Minibinder variants against an ArsR family transcriptional regulator

Target, an ArsR family transcriptional regulator: MVVDEGVEEAEARTDRLFQALADTTRRDILRRCVREDLSVSRLAEAYPMSFAAVQKHVAVLQRAGLVVKERRGREQLVRADPDALGRARRALDGLEAAWRGRVERMSGLLAEAPETESEAQQSTEGRSR

Starting binder: MDAILKYLQEKSPNPEAVRKAYNAVKEGKGDDEAIKFLYKIAGEYDPDAAALLIILILAVLLS

Predicted structure:
């Protein structure tokens, strides 16, 4: 089902973002990468853990869409690209807006129902001719 | 009281723990346990509320 597929993908994306941010080390790594491009080797110098452990943290951040890796010469730099952060925030904004609308309806504040899932597809299954 | 704090308190058997964790996260003092605790509650009842928690975490992180 397309609708179920979209919901499951959104929930999975939200979970990946949360898992990435529910770790103090990963939050610190992200903060550093916002300020400058750093290789995994340089990140490893800042933490009392192995290079492989730092790579695992970066992979979690990358899978969540919070950082990207870019090749620069022979190194892979980790970057918290403003576009990557912006995409993550925009993905969340729609969910937050939906939640706020539901909360307002639960409190009985129903002045108007300004939108449906798709205004062009209200209760019609027939295609254009 | 923020709407999400009230919502999470109503869904949890321990609303005082929710308030403490939420305030810690909002002040930038939330540890991993506080963040996980709030997310578990939000995720079990309303995945869209979980998104607001992530937005809060990001806003605190980048400030």
């Amino acid at each position: 089902m397309v609708v179920d597929e979209g919901v499951e993908e959104a929930e999975a994306r939200t979970d990946r973002l949360f898992q990435a941010l529910a770790d103090t080390t990963r939050r610190d790594i992200l903060r550093r990468c916002v300020r400058e491009d750093l290789s995994v080797s340089r990140l490893a110098e800042a933490y009392p853990m192995s290079f492989a452990a730092v790579q695992k943290h970066v992979a979690v951040l990358q899978r969540a869409g919070l950082v990207v890796k870019e090749r620069r010469g022979r190194e892979q730099l980790v970057r918290a690209d403003p576009d990557a952060l912006g995409r993550a925030r925009r993905a969340l904004d729609g969910l937050e807006a939906a939640w706020r609308g539901r909360v307002e309806r639960m409190s009985g504040l129903l002045a108007e129902a300004p939108e449906t899932e798709s205004e062009a597809q209200q209760s019609t299954e027939g295609r254009s001719r | 009281m923020d709407a999400i704090l009230k919502y999470l308190q109503e869904k949890s058997p321990n609303p005082e723990a929710v308030r403490k964790a939420y305030n810690a996260v909002k002040e930038g003092k939330g540890d991993d346990e506080a963040i996980k605790f709030l997310y578990k509650i939000a995720g079990e009842y309303d995945p869209d509320a979980a998104a607001l928690l992530i937005i809060l975490i990001l806003a605190v992180l980048l400030s």

All structures and binding outcomes here are computed predictions, not measurements.

1. p.Tyr39Phe is a predicted loss for binding relative to the starting binder, which serves as the reference. Tyr39, in binder helix 3, rests against target Phe18 and hydrogen-bonds to the backbone of target Asp15. Phenylalanine keeps the ring but lacks the hydroxyl, which may explain the loss, although the variant has no reliable pose to confirm this. The reference stays.

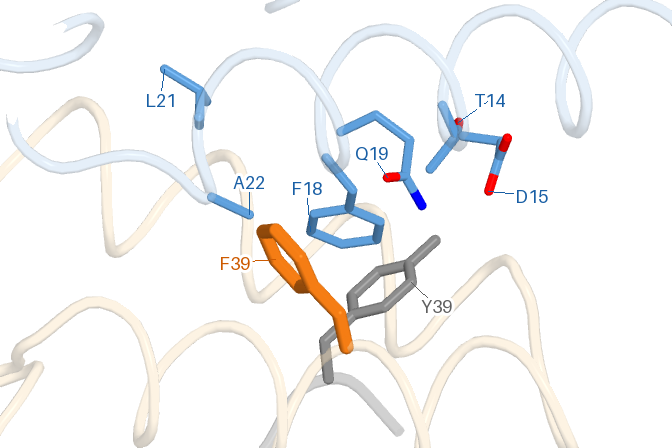
p.Tyr39Phe near target Asp15 and Phe18, with the old side chain gray, the new one orange and target residues blue. These views use one predicted model apiece and draw its polar contacts as dashes; the discussion ignores those that don't recur across predictions.

2. The p.Asp46Met + p.Leu58Phe + p.Leu62Phe variant's predicted affinity decreases sharply. In the reference, binder loop residue Asp46 hydrogen-bonds to target Trp99 and forms a salt bridge with Arg102, while Leu58 and Leu62 in binder helix 4 touch target Leu21 and Val34, respectively. Methionine removes the charge and the rings add bulk, but the new complex is uncertain and no single change can be blamed. None is kept.

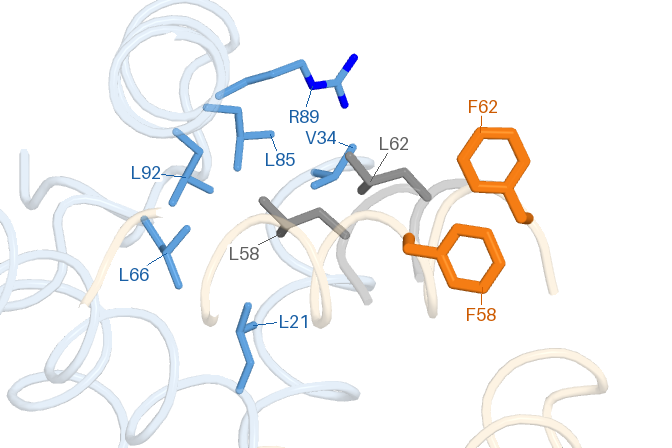
p.Leu58Phe and p.Leu62Phe laid onto the reference pose, near target Leu21 and Val34.

3. Note: p.Lys36Tyr + p.Pro47Lys + p.Leu58Asp is expected to weaken the complex greatly. Binder Lys36, in helix 3, lies against target Phe18 and Ala22; in helix 4, Pro47 meets target Glu11 and Leu58 meets target Leu21. A carboxylate beside Leu21 is probably costly, but the changes come together and the variant cannot be placed with confidence. The reference is unchanged.

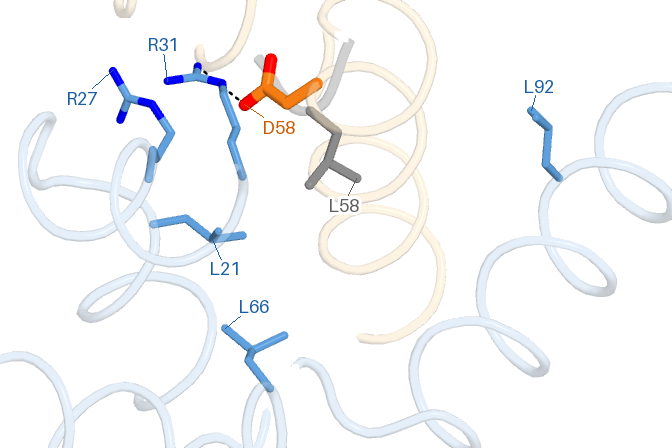
p.Leu58Asp with target Leu21, Leu66 and Leu92.

4. With p.Ala59Leu in place, the binder is predicted to bind the target better. Ala59, in binder helix 4, has no steady target contact, whereas leucine reaches target Ala88 and Leu92. Binder Leu58 also gains target Ala88 and binder Leu62 gains Ala84, while binder Ile54 loses target Thr14. The longer side chain seems to cover hydrophobic surface that alanine leaves unused. This variant becomes the reference.

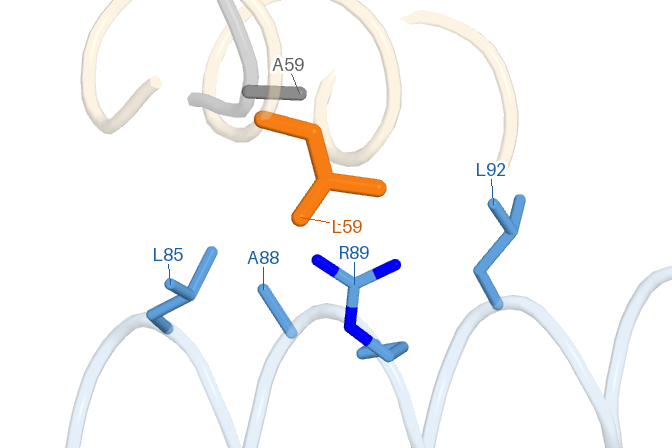
p.Ala59Leu near target Ala88 and Leu92, with the old binder laid onto the new pose.

5. p.Tyr39Phe, now alongside Leu59, is a large predicted loss for binding. In this reference, binder Tyr39 contacts target Thr14 and Phe18 without a modelled hydrogen bond. Phenylalanine could in principle pack similarly, yet yields no dependable pose, so the contacts do not explain the result. Tyr39 stays.

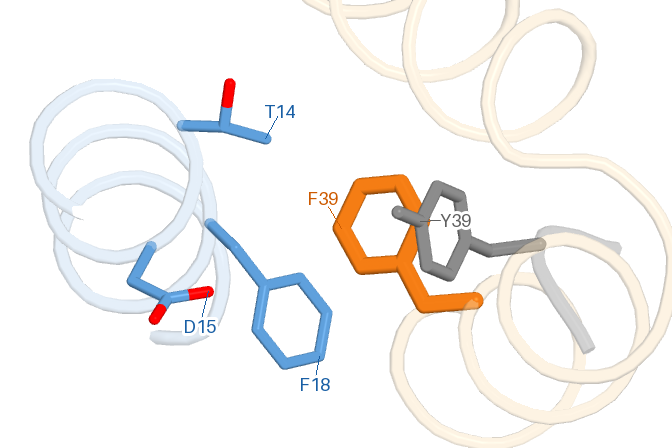
p.Tyr39Phe with target Thr14, Asp15 and Phe18.

6. The p.Ile55Ser variant's computed affinity decreases steeply. Ile55, in binder helix 4, covers target Ala88, Ala91 and Leu92; serine retains only Leu92. Binder Leu62 also shifts from target Ala84 to Val34. Reduced hydrophobic coverage is a likely cost, at least in this background, and the change is dropped.

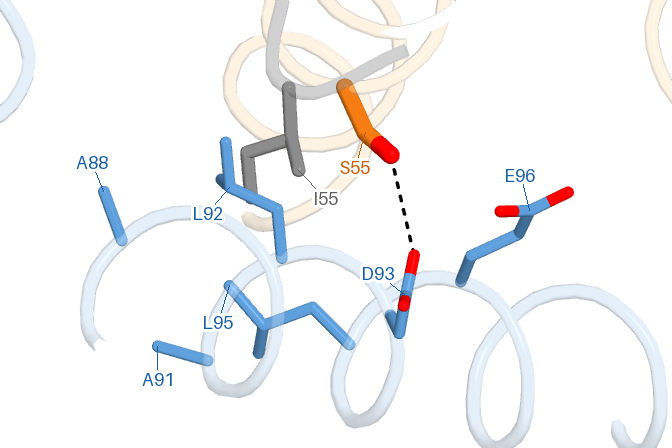
p.Ile55Ser facing target Ala88, Ala91 and Leu92.

7. Note: p.Ala49Trp is expected to weaken the complex severely. Ala49, in binder helix 4, already touches target Trp99 with only a methyl group. An indole may be too large for that space, though no trustworthy pose emerges to show a clash. Ala49 is retained.

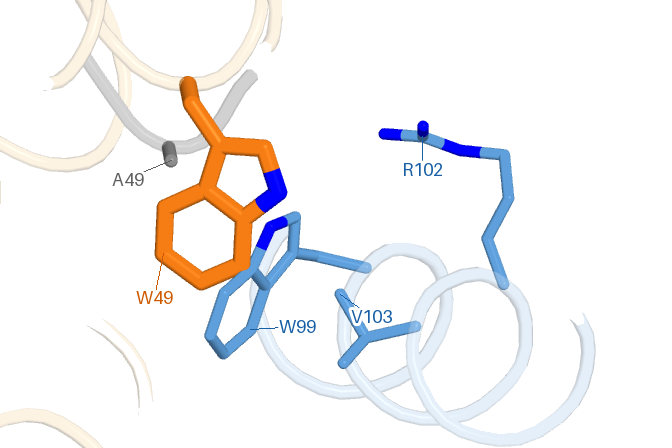
p.Ala49Trp laid onto the reference pose, near target Trp99, Arg102 and Val103.

8. With p.Ile35Met in place, the binder is predicted to bind much worse. Ile35, in binder helix 3, nestles among target Phe18, Ala22 and Arg27; the methionine variant's placement is unresolved. Both residues are hydrophobic, which suggests that isoleucine's compact, branched shape matters. The reference stands.

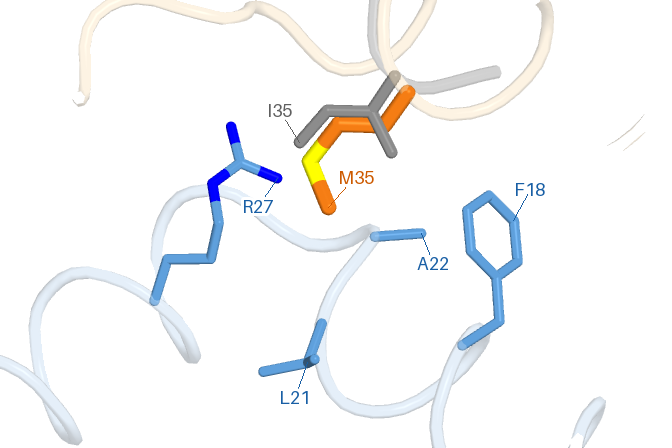
p.Ile35Met among target Phe18, Ala22 and Arg27.

9. p.Lys36Trp is a major predicted loss for binding. Binder Lys36 leans on target Phe18 and Ala22, presumably through the hydrocarbon part of its side chain. A broad, rigid indole may not fit where a flexible chain does, but the new contacts are uncertain. Lys36 stays.

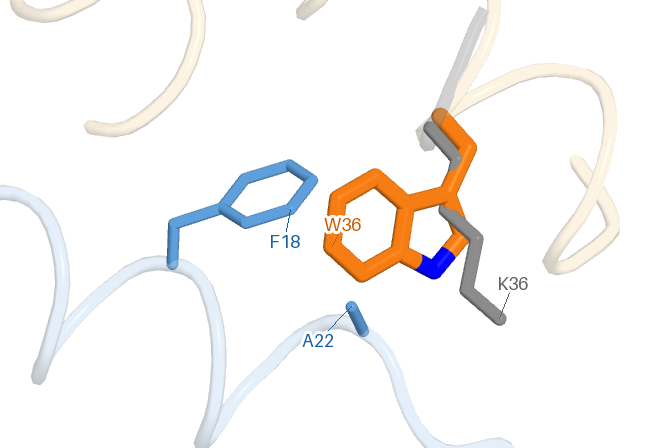
p.Lys36Trp beside target Phe18 and Ala22.

10. The p.Asp46Ile variant's modelled affinity decreases greatly. Binder Asp46 hydrogen-bonds to target Trp99 and pairs with target Arg102, and an isoleucine side chain can do neither. No convincing pose results. Because this change comes alone, it points more directly than variant 2 to the value of the loop's carboxylate, which is retained.

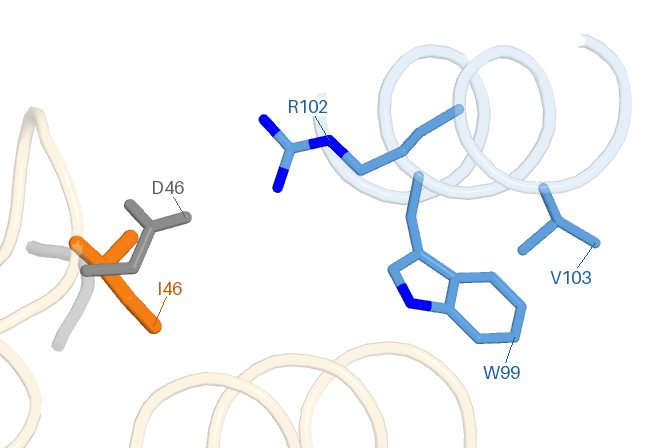
p.Asp46Ile near target Trp99 and Arg102.

11. Note: p.Tyr39Ile is expected to weaken the complex substantially. Isoleucine is hydrophobic but shorter than binder Tyr39, and probably cannot reproduce its packing against target Thr14 and Phe18. The variant finds no well-defined position on the target and is set aside.

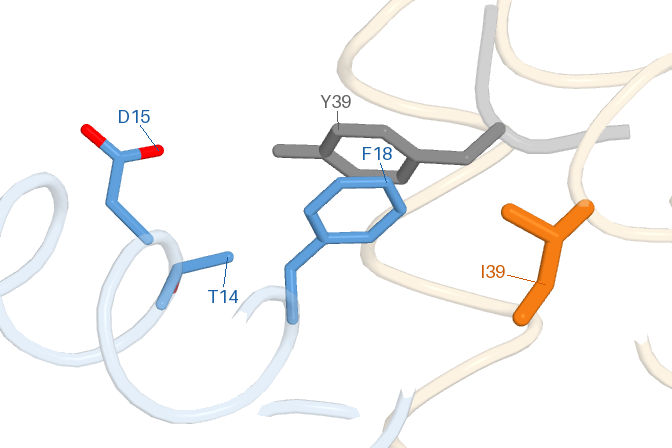
p.Tyr39Ile with target Thr14, Asp15 and Phe18.

12. With p.Tyr39Trp in place, the binder is expected to bind far worse. Tryptophan offers target Thr14 and Phe18 a larger ring system, but the complex is not reliably modelled. Taken with the phenylalanine results, this suggests that aromatic character alone is insufficient at binder position 39. The reference holds.

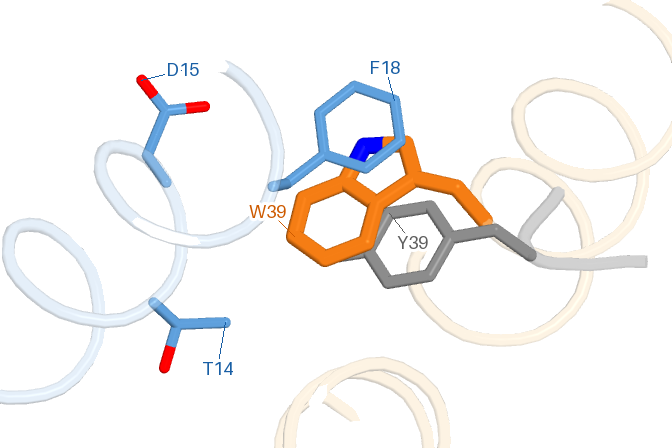
p.Tyr39Trp with target Thr14, Asp15 and Phe18.

13. p.Tyr39Glu is a large computed loss for binding. It removes the ring that meets target Thr14 and Phe18 and may bring negative charge near target Asp15, though the pose is uncertain. Tyrosine stays; its particular combination of ring size and hydroxyl would account for all these replacements faring worse.

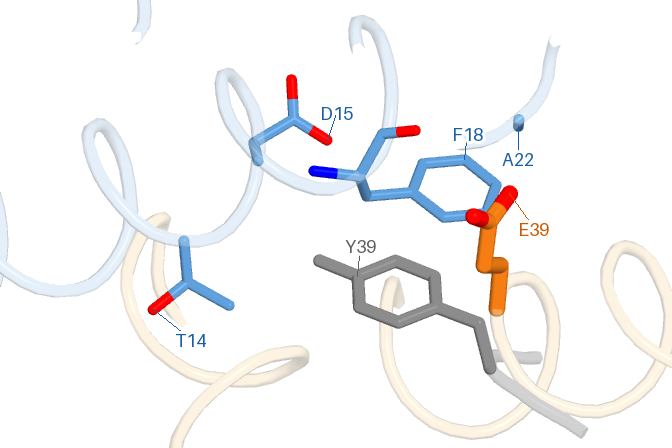
p.Tyr39Glu laid onto the reference pose, near target Thr14, Asp15 and Phe18.

14. The p.Leu52Met variant's predicted affinity increases. Leu52, in binder helix 4, contacts target Leu95, Glu96 and Trp99; methionine keeps these and adds Leu92, perhaps because its longer, flexible chain follows the target helix better. Binder Ile4 and Ala49 lose contact with target Trp99, and binder Asp32 no longer sits so near the like charge of target Asp23. The new reference carries Met52 and Leu59.

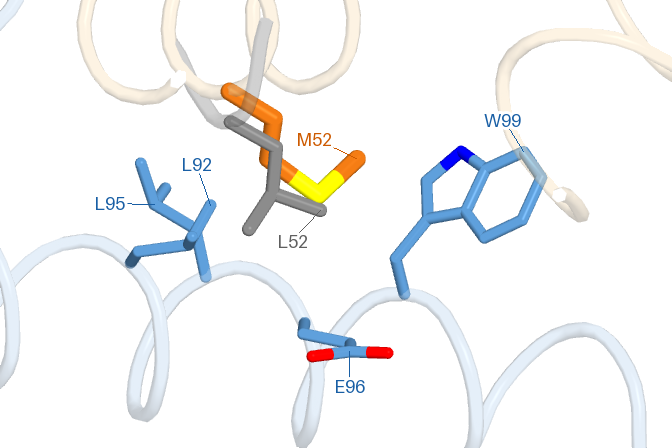
p.Leu52Met against target Leu92, Leu95, Glu96 and Trp99.

15. Note: p.Asp32Glu + p.Tyr39Phe + p.Met52Leu is expected to weaken the complex greatly. Asp32, in binder helix 3, hydrogen-bonds to the backbone and side chain of target Thr24 and forms a salt bridge with Arg27. Glutamate's extra length could disturb that geometry, but there is no secure pose to inspect. Its effect is also not isolated: binder Phe39 is unfavorable in variants 1 and 5, and Leu52 undoes variant 14. None is carried forward.

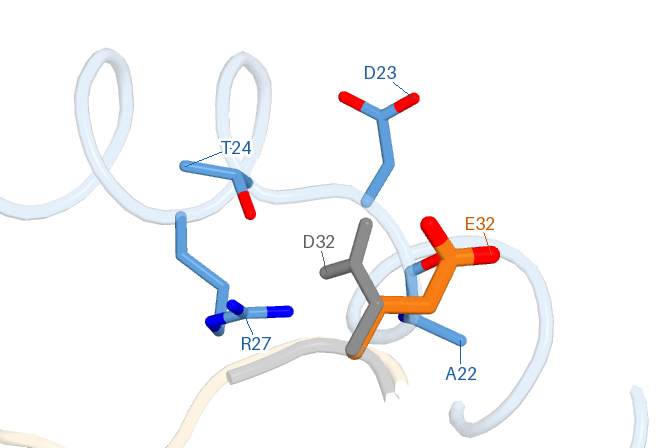
p.Asp32Glu laid onto the reference pose, near target Asp23, Thr24 and Arg27.

16. With p.Asp31Ser + p.Ile55Ser + p.Leu61Ile in place, the binder is predicted to bind better. Binder loop position 31 only grazes target Arg27 before and after. In helix 4, position 55 trades target Ala88 and Ala91 for Leu92, while position 61 keeps target Arg27, Leu30 and Arg31 but loses Leu21. Elsewhere in the binder, Tyr39 gains a hydrogen bond to target Asp15, Pro47 meets target Glu11 and Ile54 regains target Thr14, suggesting a subtly different seating. No single change earns the credit. Ser55 is very costly in variant 6, so its companions or Met52 may compensate here. All three changes enter the reference.

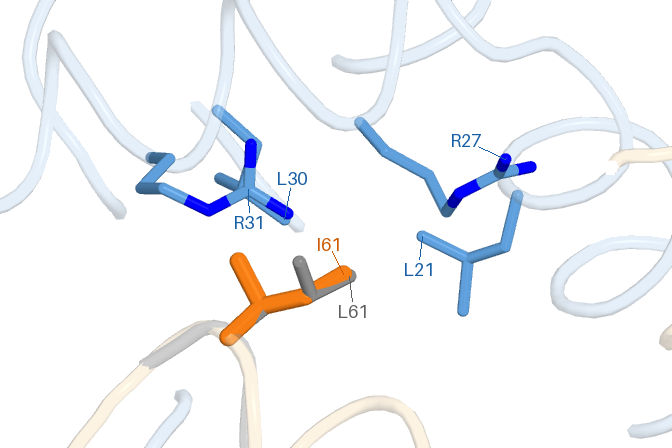
p.Leu61Ile with target Leu21, Arg27, Leu30 and Arg31.

17. p.Ile35Phe is a heavy predicted loss for binding. Binder Ile35 touches target Phe18 and Arg27; phenylalanine keeps Phe18 and reaches Leu21 and Ala22, but gives up Arg27. One helical turn away, binder Tyr39 loses both its contact with target Thr14 and its hydrogen bond to Asp15. The ring appears to make its new contacts at that neighbor's expense. Ile35 stays.

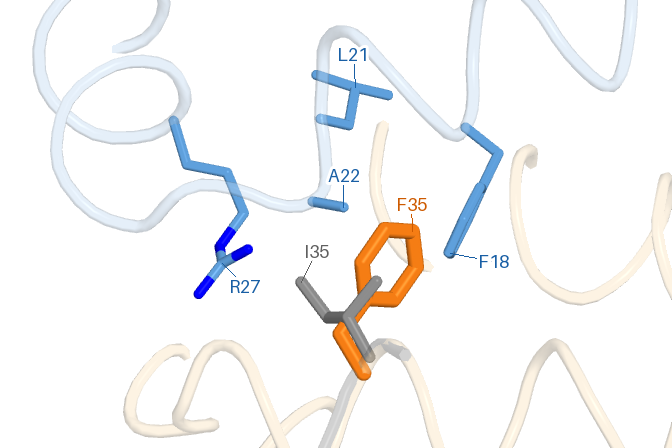
p.Ile35Phe among target Phe18, Leu21, Ala22 and Arg27.

The best design overall is variant 16, carrying p.Asp31Ser + p.Leu52Met + p.Ile55Ser + p.Ala59Leu + p.Leu61Ile. It is predicted to bind far better than the start, with a confidently modelled interface.

Final binder: MDAILKYLQEKSPNPEAVRKAYNAVKEGKGSDEAIKFLYKIAGEYDPDAAAMLISLILLVILS

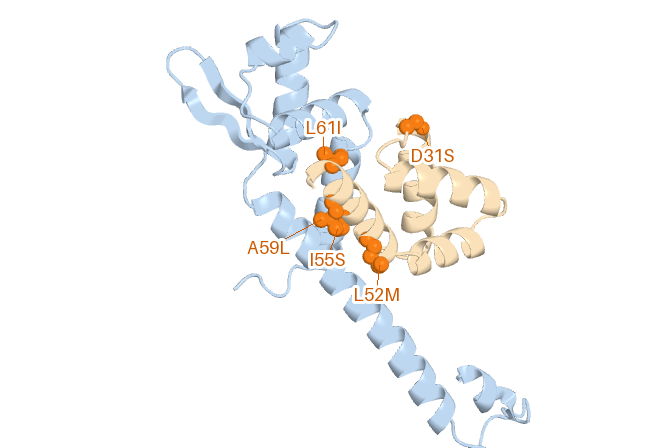
The final complex, with the target pale blue, the binder pale orange and side chains that differ from the start as orange spheres.

The predictions favor a largely aliphatic face on binder helix 4. Leu59, against target Ala88, Arg89 and Leu92, and Met52, spanning target Leu92 to Trp99, each help as single changes. Binder Ile54, Leu58, Ile61 and Leu62 extend that face across target Leu17, Leu21 and Leu30. On binder helix 3, the preferred residues around target Phe18 are branched Ile35, flexible Lys36 and Tyr39 with both its ring and its hydroxyl.

Acidic binder residues flank this packing: Asp32 engages target Thr24 and Arg27, while Asp46 and Asp48 pair with target Arg102. Of these, only Asp46 is tested alone. The predictions disfavor a hydrophobic residue at binder position 46, tryptophan at 36 or 49, methionine or phenylalanine at 35, and every replacement tried at 39. Charge or aromatic bulk at 58 is suspect, but appears only in combinations. Serine at 55 seems to depend on the surrounding sequence and should not be assumed to transfer on its own.